# Swapping side chains on a minibinder for a heavy metal-associated domain

A histidine lodged between two cysteines marks one end of the binding site on this heavy metal-associated domain protein from Desulfovibrio. At the other end, a phenylalanine and an isoleucine lie among acidic residues.

Target sequence: MVLPLKMKINMWEHSKECRMKILKVNGMRCGHCKAAVEEAAAKIPGVSNPVVDLDAKELRYEESAPVDEAALRQAIFDIGFDPQ

Starting minibinder, 93 residues: PSLAERKAELKRLLRRKQRRLMYYIMDAEHDDDEVKELIDEFREFVEENAPEKADELITAFEASAEKIRSIDSMAEAYKIADEFEEIIDEIIA

Here is the predicted structure of the unmutated complex.
């Protein structure tokens, strides 16, 4: 029985697509903060699947296209938080 | 920067401070001391950066805090934040 090459191709495609970025953000205290930051980040072109980790003080997101990081930081700053 | 640019930057900074206050008050587990710290930080900021308008700005900020304490939905909290934004636009006009 011959194993298909699909698994190897999928691994390479996942590695290629997983451009995970992390932005440190101070001042996030609660679920409302998490929701607000995730919503603001989702509006920035190229940001996919933004997820805040409150304990780590991090916004994690996938970069589906080049992200204007200054715009991302400004959006988070404007809603009351402190991107690093 | 021009006077207009300085006023716009000041308003932006005041709005973000109110937004942070809003999220802290809306946190069901918020610590009242942390809310007091945010109010003190706002006071110090406006006394340094807009002393002629500081009393009006501080009054508006504290009023928004009291309004937010009296509601329990984010939709109402965002409306109070929008009202604050209009008030500071008038004060800093």
């Amino acid at each position: 029985m011959v194993l298909p090459l699909k698994m190897k191709i999928n691994m390479w495609e996942h590695s290629k697509e997983c451009r995970m970025k992390i932005l440190k953000v101070n001042g996030m205290r609660c679920g409302h903060c998490k929701a607000a930051v995730e919503e603001a980040a989702a509006k920035i072109p190229g940001v996919s699947n933004p997820v805040v980790d409150l304990d780590a003080k991090e916004l994690r997101y996938e970069e589906s296209a080049p992200v204007d990081e200054a715009a991302l930081r400004q959006a988070i700053f404007d809603i009351g938080f402190d991107p690093q | 920067p021009s006077l207009a640019e300085r006023k716009a930057e000041l308003k932006r900074l005041l709005r973000r401070k109110q937004r942070r206050l809003m999220y802290y008050i809306m946190d069901a587990e918020h610590d009242d001391d942390e809310v007091k710290e945010l109010i003190d930080e706002f006071r110090e900021f406006v006394e340094e950066n807009a002393p002629e308008k500081a009393d009006e700005l501080i009054t508006a900020f504290e009023a928004s805090a009291e309004k937010i304490r009296s509601i329990d939905s984010m939709a109402e909290a965002y409306k109070i934040a929008d009202e604050f934004e209009e008030i500071i636009d008038e004060i800093i006009a």

All structures here were predicted, and every outcome was computed from their interfaces rather than measured. Each candidate was made from, and compared with, the best design so far, called the working design. Residues belong to the binder unless marked as the target's.

The starting design laid its first helix across the site, with Arg12 near the target's Phe77 and Tyr23 against the target's His32.

## R12Q/R20T

Arg12 touched target Phe77 and formed a salt bridge with target Asp78, while Arg20 touched target Gly80 and paired with target Asp82. The candidate ranked far lower, with no reliable binding pose. Removing positive charge opposite both aspartates probably cost it its anchorage.

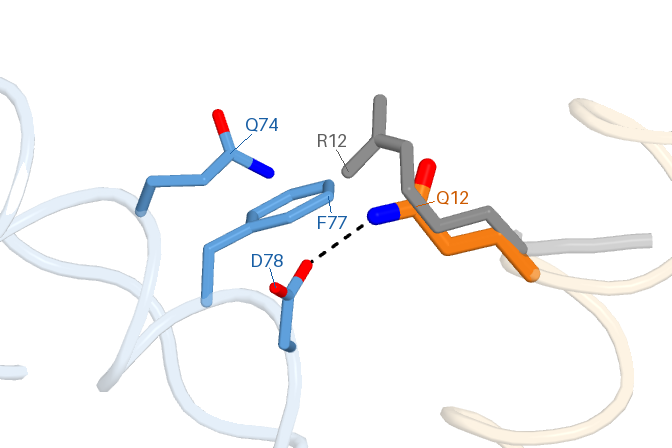
R12Q near target Phe77 and Asp78, with the old side chain gray, the new one orange and target residues blue. These views use one predicted model apiece and draw its polar contacts as dashes; the text counts only contacts that most of the models share.

## L13V/R19M/Y24W/Y78W

Leu13, Arg19 and Tyr24 rested on target Phe77, Ile79 and Arg29, respectively, and Tyr78 grazed target Ala36. Predicted binding was much worse. Met19 and Trp24 kept their partners, and Tyr23 gained a hydrogen bond to the backbone of target Ile79, but Val13 and Trp78 made no lasting contact. Valine may have been too short to reach the phenylalanine.

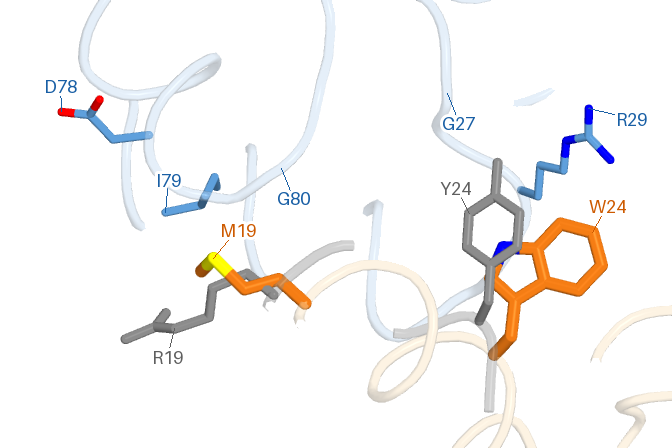
R19M and Y24W near target Ile79 and Arg29.

## R19L/E85M

Arg19 lay against target Ile79, whereas Glu85, in the fourth helix, had no consistent partner on the target. This pair ranked far higher and became the working design. Leu19 still touched the isoleucine, and Met85 stayed out of the interface. Leucine plausibly suited that hydrophobic neighbor better than a charged arginine, although neither swap was tested alone.

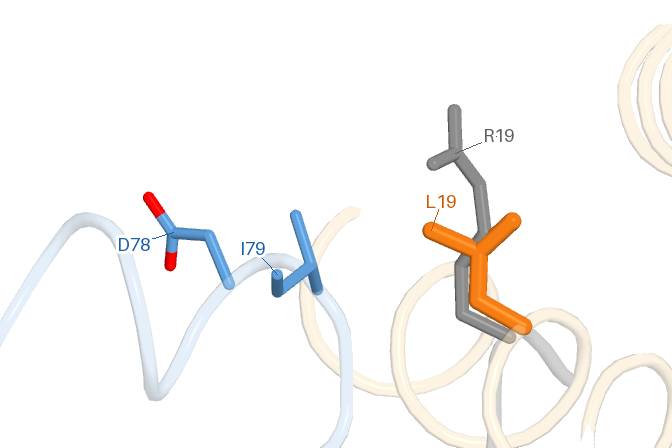
R19L beside target Asp78 and Ile79.

## R12F/Y23I

Arg12 paired with target Asp78, and the Tyr23 ring nestled among target His32, Cys33, Ala36 and Phe81. The predicted effect was strongly negative, and the binder could not be placed with confidence. Phenylalanine cannot form a salt bridge, and isoleucine probably covered less of the patch than a ring.

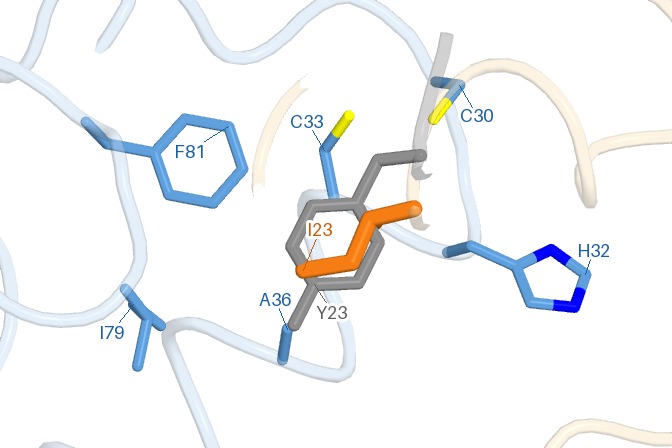
Y23I among target His32, Cys33, Ala36 and Phe81.

## L13M/R16Q/R20H/E34N

Leu13 touched target Phe77, and Glu34 paired with target Arg29. Arg16 and Arg20 shared target Asp82 and hydrogen-bonded to the target backbone, Arg16 at Phe77 and Phe81, Arg20 at Gly80. The candidate ranked far lower and had no dependable pose, perhaps because the largely neutral replacements could not sustain the salt bridges.

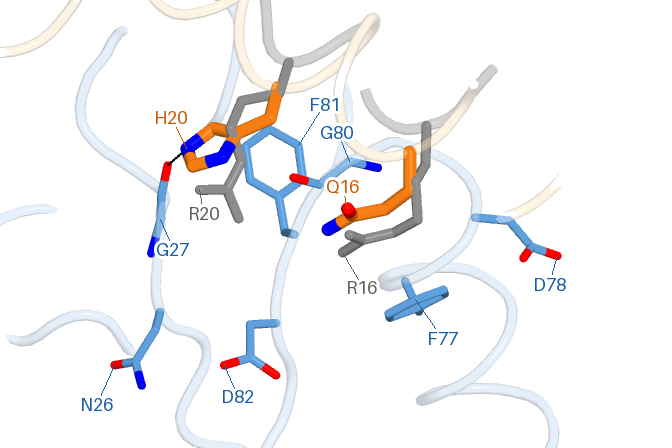
R16Q and R20H near target Phe77, Gly80 and Asp82.

## R12K/L13F/R20K/E34D

These swaps preserved the charges of Arg12, Arg20 and Glu34, partners of target Asp78, Asp82 and Arg29, and enlarged Leu13 beside target Phe77. Binding was predicted to be far worse, with the pose uncertain. Lysine lacks arginine's broad hydrogen-bonding head, which may have mattered, though Phe13 could also have been responsible.

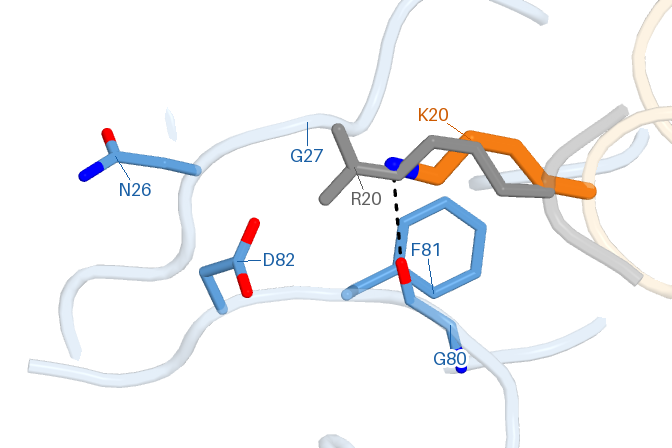
R20K near target Gly80 and Asp82.

## R12L/R16Q/Y23W/E34Y

Arg12, Arg16 and Glu34 formed salt bridges with target Asp78, Asp82 and Arg29, while Tyr23 covered the patch around target His32. The ranking fell steeply. Leu12 lost contact, Gln16 only hydrogen-bonded to the aspartate, and Tyr34 merely leaned on the arginine. Trp23 reached the backbone of target Ile79, but Arg20 and Tyr24 lost their bonds to the backbone of target Gly80 and Gly27. Weaker charge pairing was a likely cause.

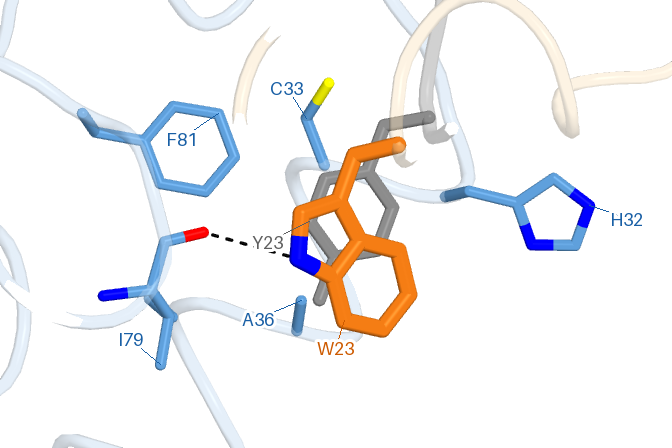
Y23W near target His32, Ile79 and Phe81.

## I25L/E34D/E44R/F61M

Of these residues, only Glu34 engaged the target steadily, through its salt bridge with target Arg29. The candidate ranked higher, and all four swaps entered the working design. The shorter Asp34 kept the bridge, and the others remained out of contact. The contacts did not explain the gain, which may have come from adjustments within the binder.

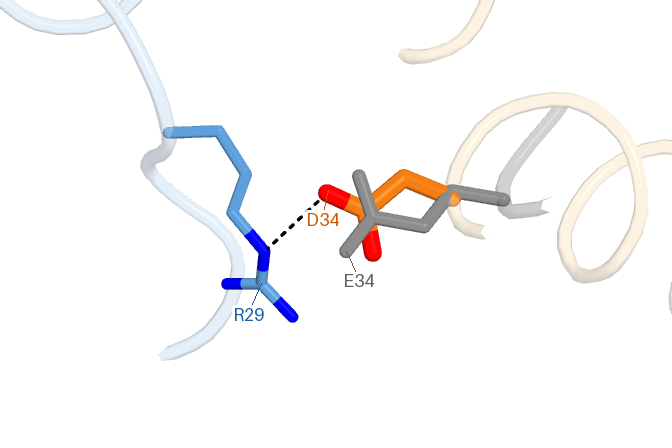
E34D opposite target Arg29.

## L19R/D27N

Leu19 touched target Ile79, and Asp27, in the loop after the first helix, touched target Cys30. The predicted effect was large and negative. Both contacts survived and Tyr24 gained a hydrogen bond to target Arg29, but Met26 slipped off target His32. Restoring arginine may have undone the earlier gain at position 19, though Asn27 could share the blame.

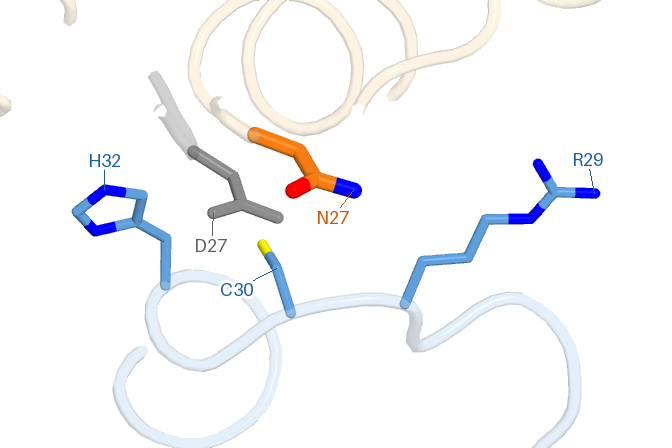
D27N near target Arg29, Cys30 and His32.

## L13I/Y23W

Leu13 met target Phe77, and Tyr23 met target His32, Ala36 and Phe81. This candidate was predicted to bind much worse. Trp23 added contacts with target Cys33 and Ile79, and Asp27 paired with target Arg29. However, Ile13 lost the phenylalanine, Tyr24 let go of target Gly27 and Cys33, and Met26 lost its backbone hydrogen bond to the histidine. The larger ring may have displaced its neighbors.

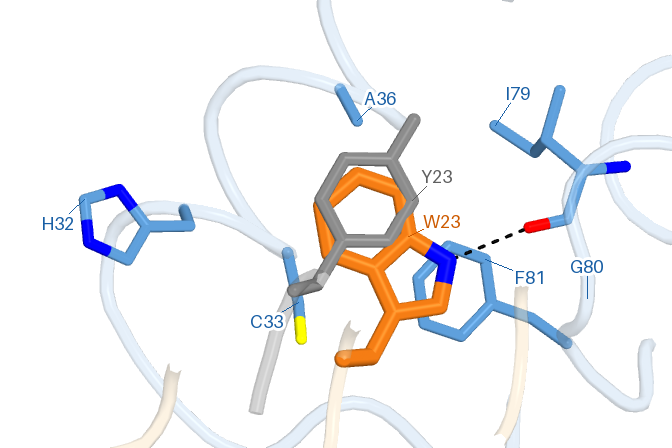
Y23W with target His32, Cys33, Ile79 and Phe81.

## R12F/R20M/M26L/D34E

Arg12, Arg20 and Asp34 paired with target Asp78, Asp82 and Arg29, and Met26 lay against target His32. The candidate ranked far lower, and no trustworthy complex emerged. Placing hydrophobic side chains opposite the aspartates seemed the likeliest cause.

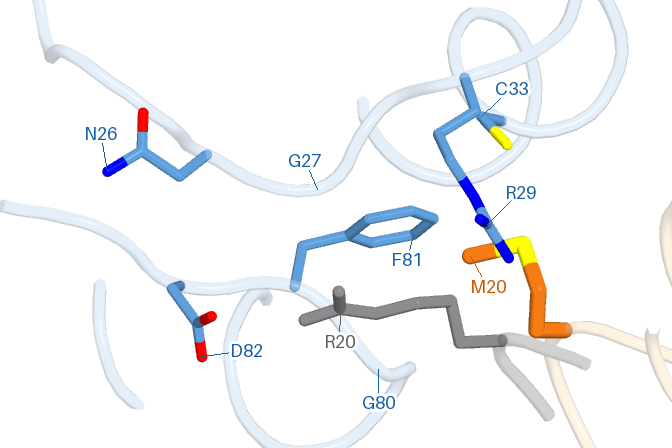
R20M near target Gly80 and Asp82.

## R16S/L19S/R20H/Y23F

Arg16 and Arg20 held target Asp82, Leu19 touched target Ile79, and Tyr23 sat beside target His32. Predicted binding worsened sharply. Ser19 and Phe23 kept their partners, but Ser16 retained only target Phe77 and His20 only target Gly80. Tyr24 lost contacts, and Asp34 lost its salt bridge. Leaving the target's aspartate unpaired may have loosened the whole interface.

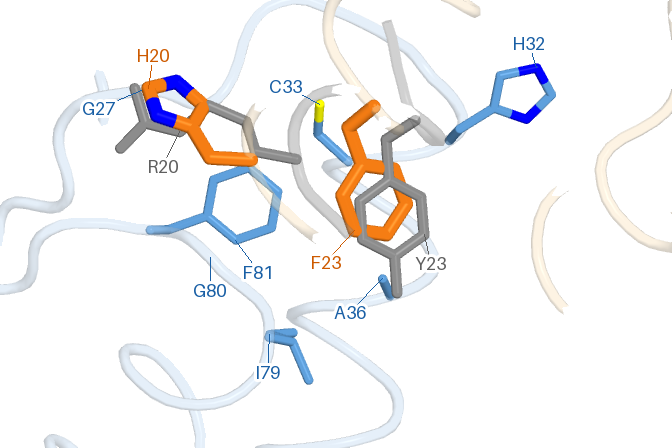
Y23F and R20H near target His32, Gly80 and Phe81.

## L13M/R16Q/Y24F/M74R

Leu13 and Arg16 met target Phe77, with Arg16 also reaching target Asp82. Tyr24 hydrogen-bonded to the backbone of target Gly27, and Met74 touched target His32. The predicted effect was heavily negative, leaving the pose unresolved. Losing the arginine's charge and the tyrosine's hydroxyl could have weakened both ends of the site.

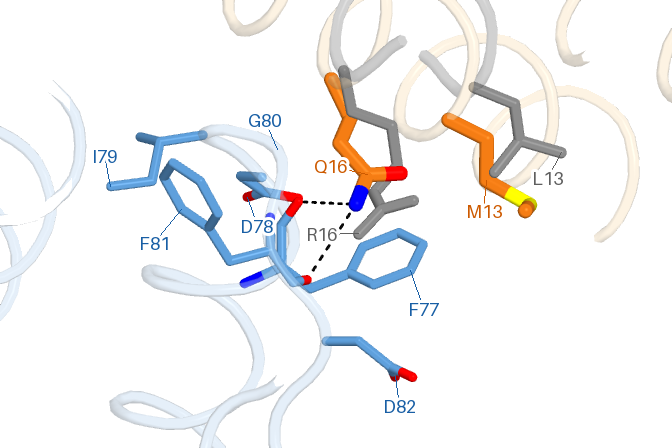
R16Q and L13M near target Phe77 and Asp82.

## L13W/D27Q

Leu13 rested on target Phe77, and Asp27 on target Cys30. The pair ranked far below the working design. Gln27 kept its contact, but Trp13 had no stable partner, and Arg20 no longer pressed against target Gly80. Like valine and isoleucine, tryptophan apparently lacked the shape to meet the phenylalanine.

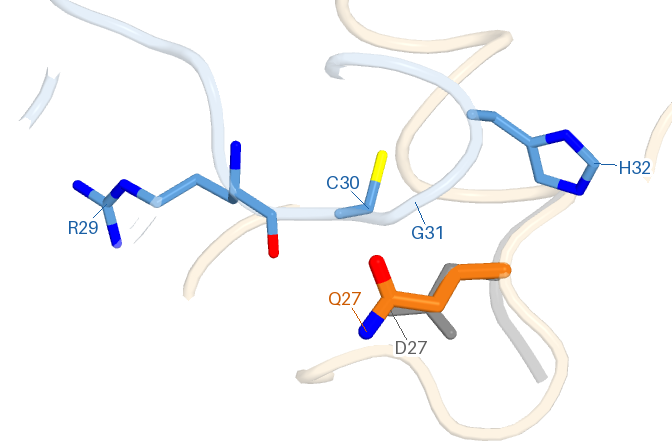
D27Q near target Arg29, Cys30 and His32.

## R20G/D27S

Arg20 engaged target Gly80 and Asp82, while Asp27 touched target Cys30. The candidate was predicted to bind far worse and found no convincing pose. Glycine removes the side chain and tends to destabilize helices, making it the stronger suspect.

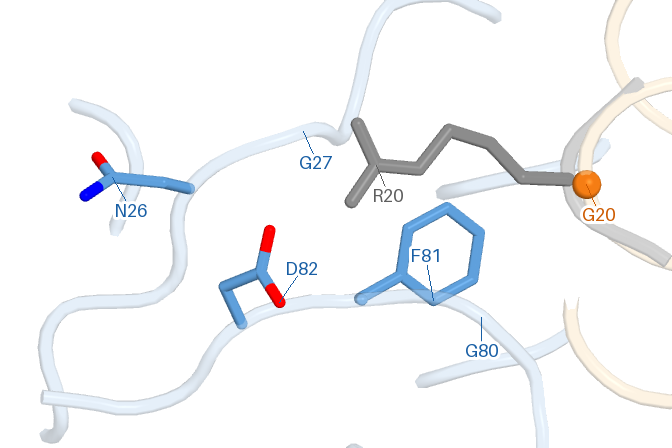
R20G near target Gly80 and Asp82.

## R20Y/Y23H

Arg20 paired with target Asp82, and a helical turn away, Tyr23 touched target His32, Ala36 and Phe81. The ranking dropped a long way, and the binder's placement was unreliable. Tyrosine offered the aspartate no charge, and histidine may have been too small and polar for the patch.

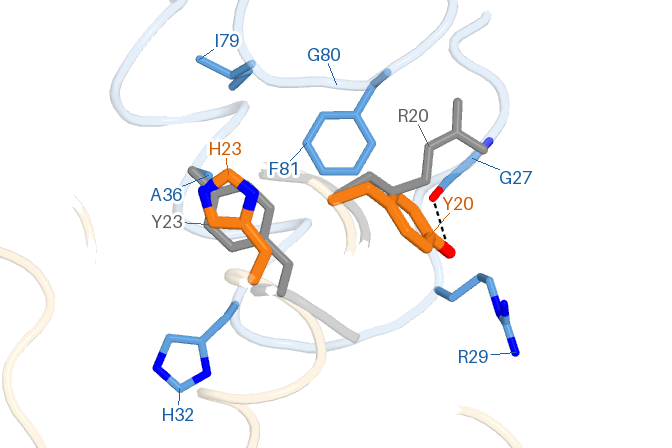
R20Y and Y23H near target His32, Gly80 and Phe81.

## R12L/Y23V/Y24Q/M74N

Arg12 paired with target Asp78, Tyr23 and Met74 met target His32, and Tyr24 spanned target Gly27, Arg29 and Cys33. A large negative effect was predicted, with no settled pose. Removing both rings probably stripped away much of the surface facing the target's cysteine region.

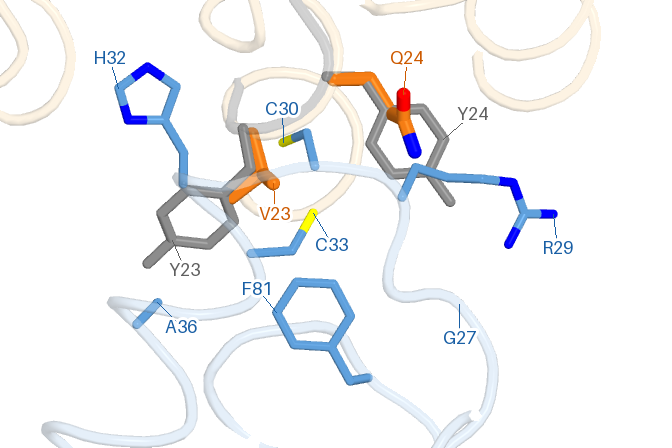
Y23V and Y24Q overlaid on the earlier design's pose, near target Arg29, His32 and Phe81.

## L19E/R20E/D27L/D34E

Leu19, Arg20, Asp27 and Asp34 engaged target Ile79, Asp82, Cys30 and Arg29, respectively. This set ranked much lower and could not be positioned reliably. The glutamates at 19 and 20 would have faced an already acidic stretch, so repulsion was plausible.

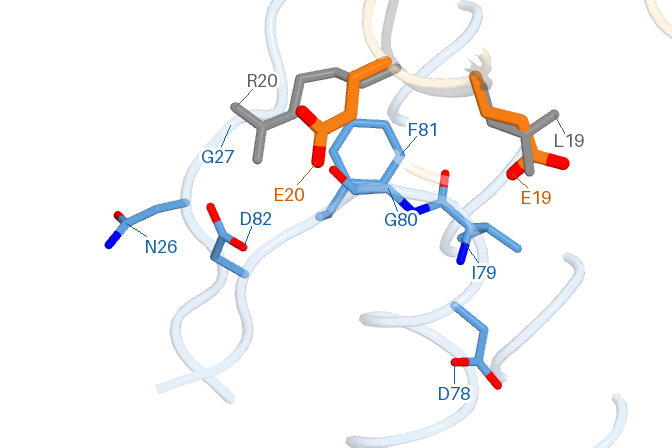
R20E and L19E overlaid on the earlier design's pose, near target Asp78, Ile79 and Asp82.

## L13Y/R20S/Y23E/M74F

Leu13 touched target Phe77, Arg20 paired with target Asp82, and Tyr23 and Met74 met target His32. Predicted binding was far worse, and the pose was doubtful. Serine could not replace the salt bridge, and glutamate probably suited the largely nonpolar patch poorly.

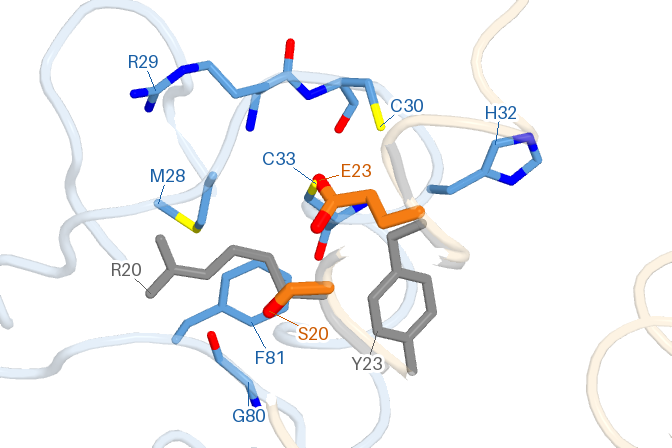
Y23E and R20S overlaid on the earlier design's pose, near target His32, Gly80 and Phe81.

## The resulting design

The best design combined R19L/E85M with I25L/E34D/E44R/F61M. It ranked far higher than the start, and its interface was predicted with confidence.

Final sequence: PSLAERKAELKRLLRRKQLRLMYYLMDAEHDDDDVKELIDEFRRFVEENAPEKADELITAMEASAEKIRSIDSMAEAYKIADEFMEIIDEIIA

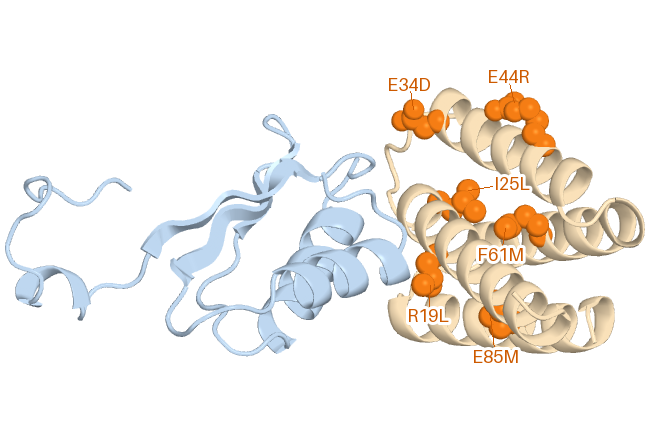
The final complex, with the target pale blue, the binder pale orange and side chains that differ from the start as orange spheres.

## What the target wants from a binder

Swaps always came in groups, so preferences at single positions remain inferences. The predictions favored arginines at binder positions 12, 16 and 20, facing target Asp78 and Asp82 and the nearby backbone. Between them, they favored leucines at 13 and 19, against target Phe77 and Ile79.

At the other end, they favored Tyr23 over target His32, Ala36 and Phe81, and Tyr24 reaching target Gly27. Met26 and Met74 lay against the target's histidine, Asp27 touched target Cys30, and an acidic residue at 34, aspartate in the best design, paired with target Arg29.

The predictions argued against replacing those three arginines, reshaping Leu13, exchanging either tyrosine even for another ring, or bringing negative charge toward the target's aspartates.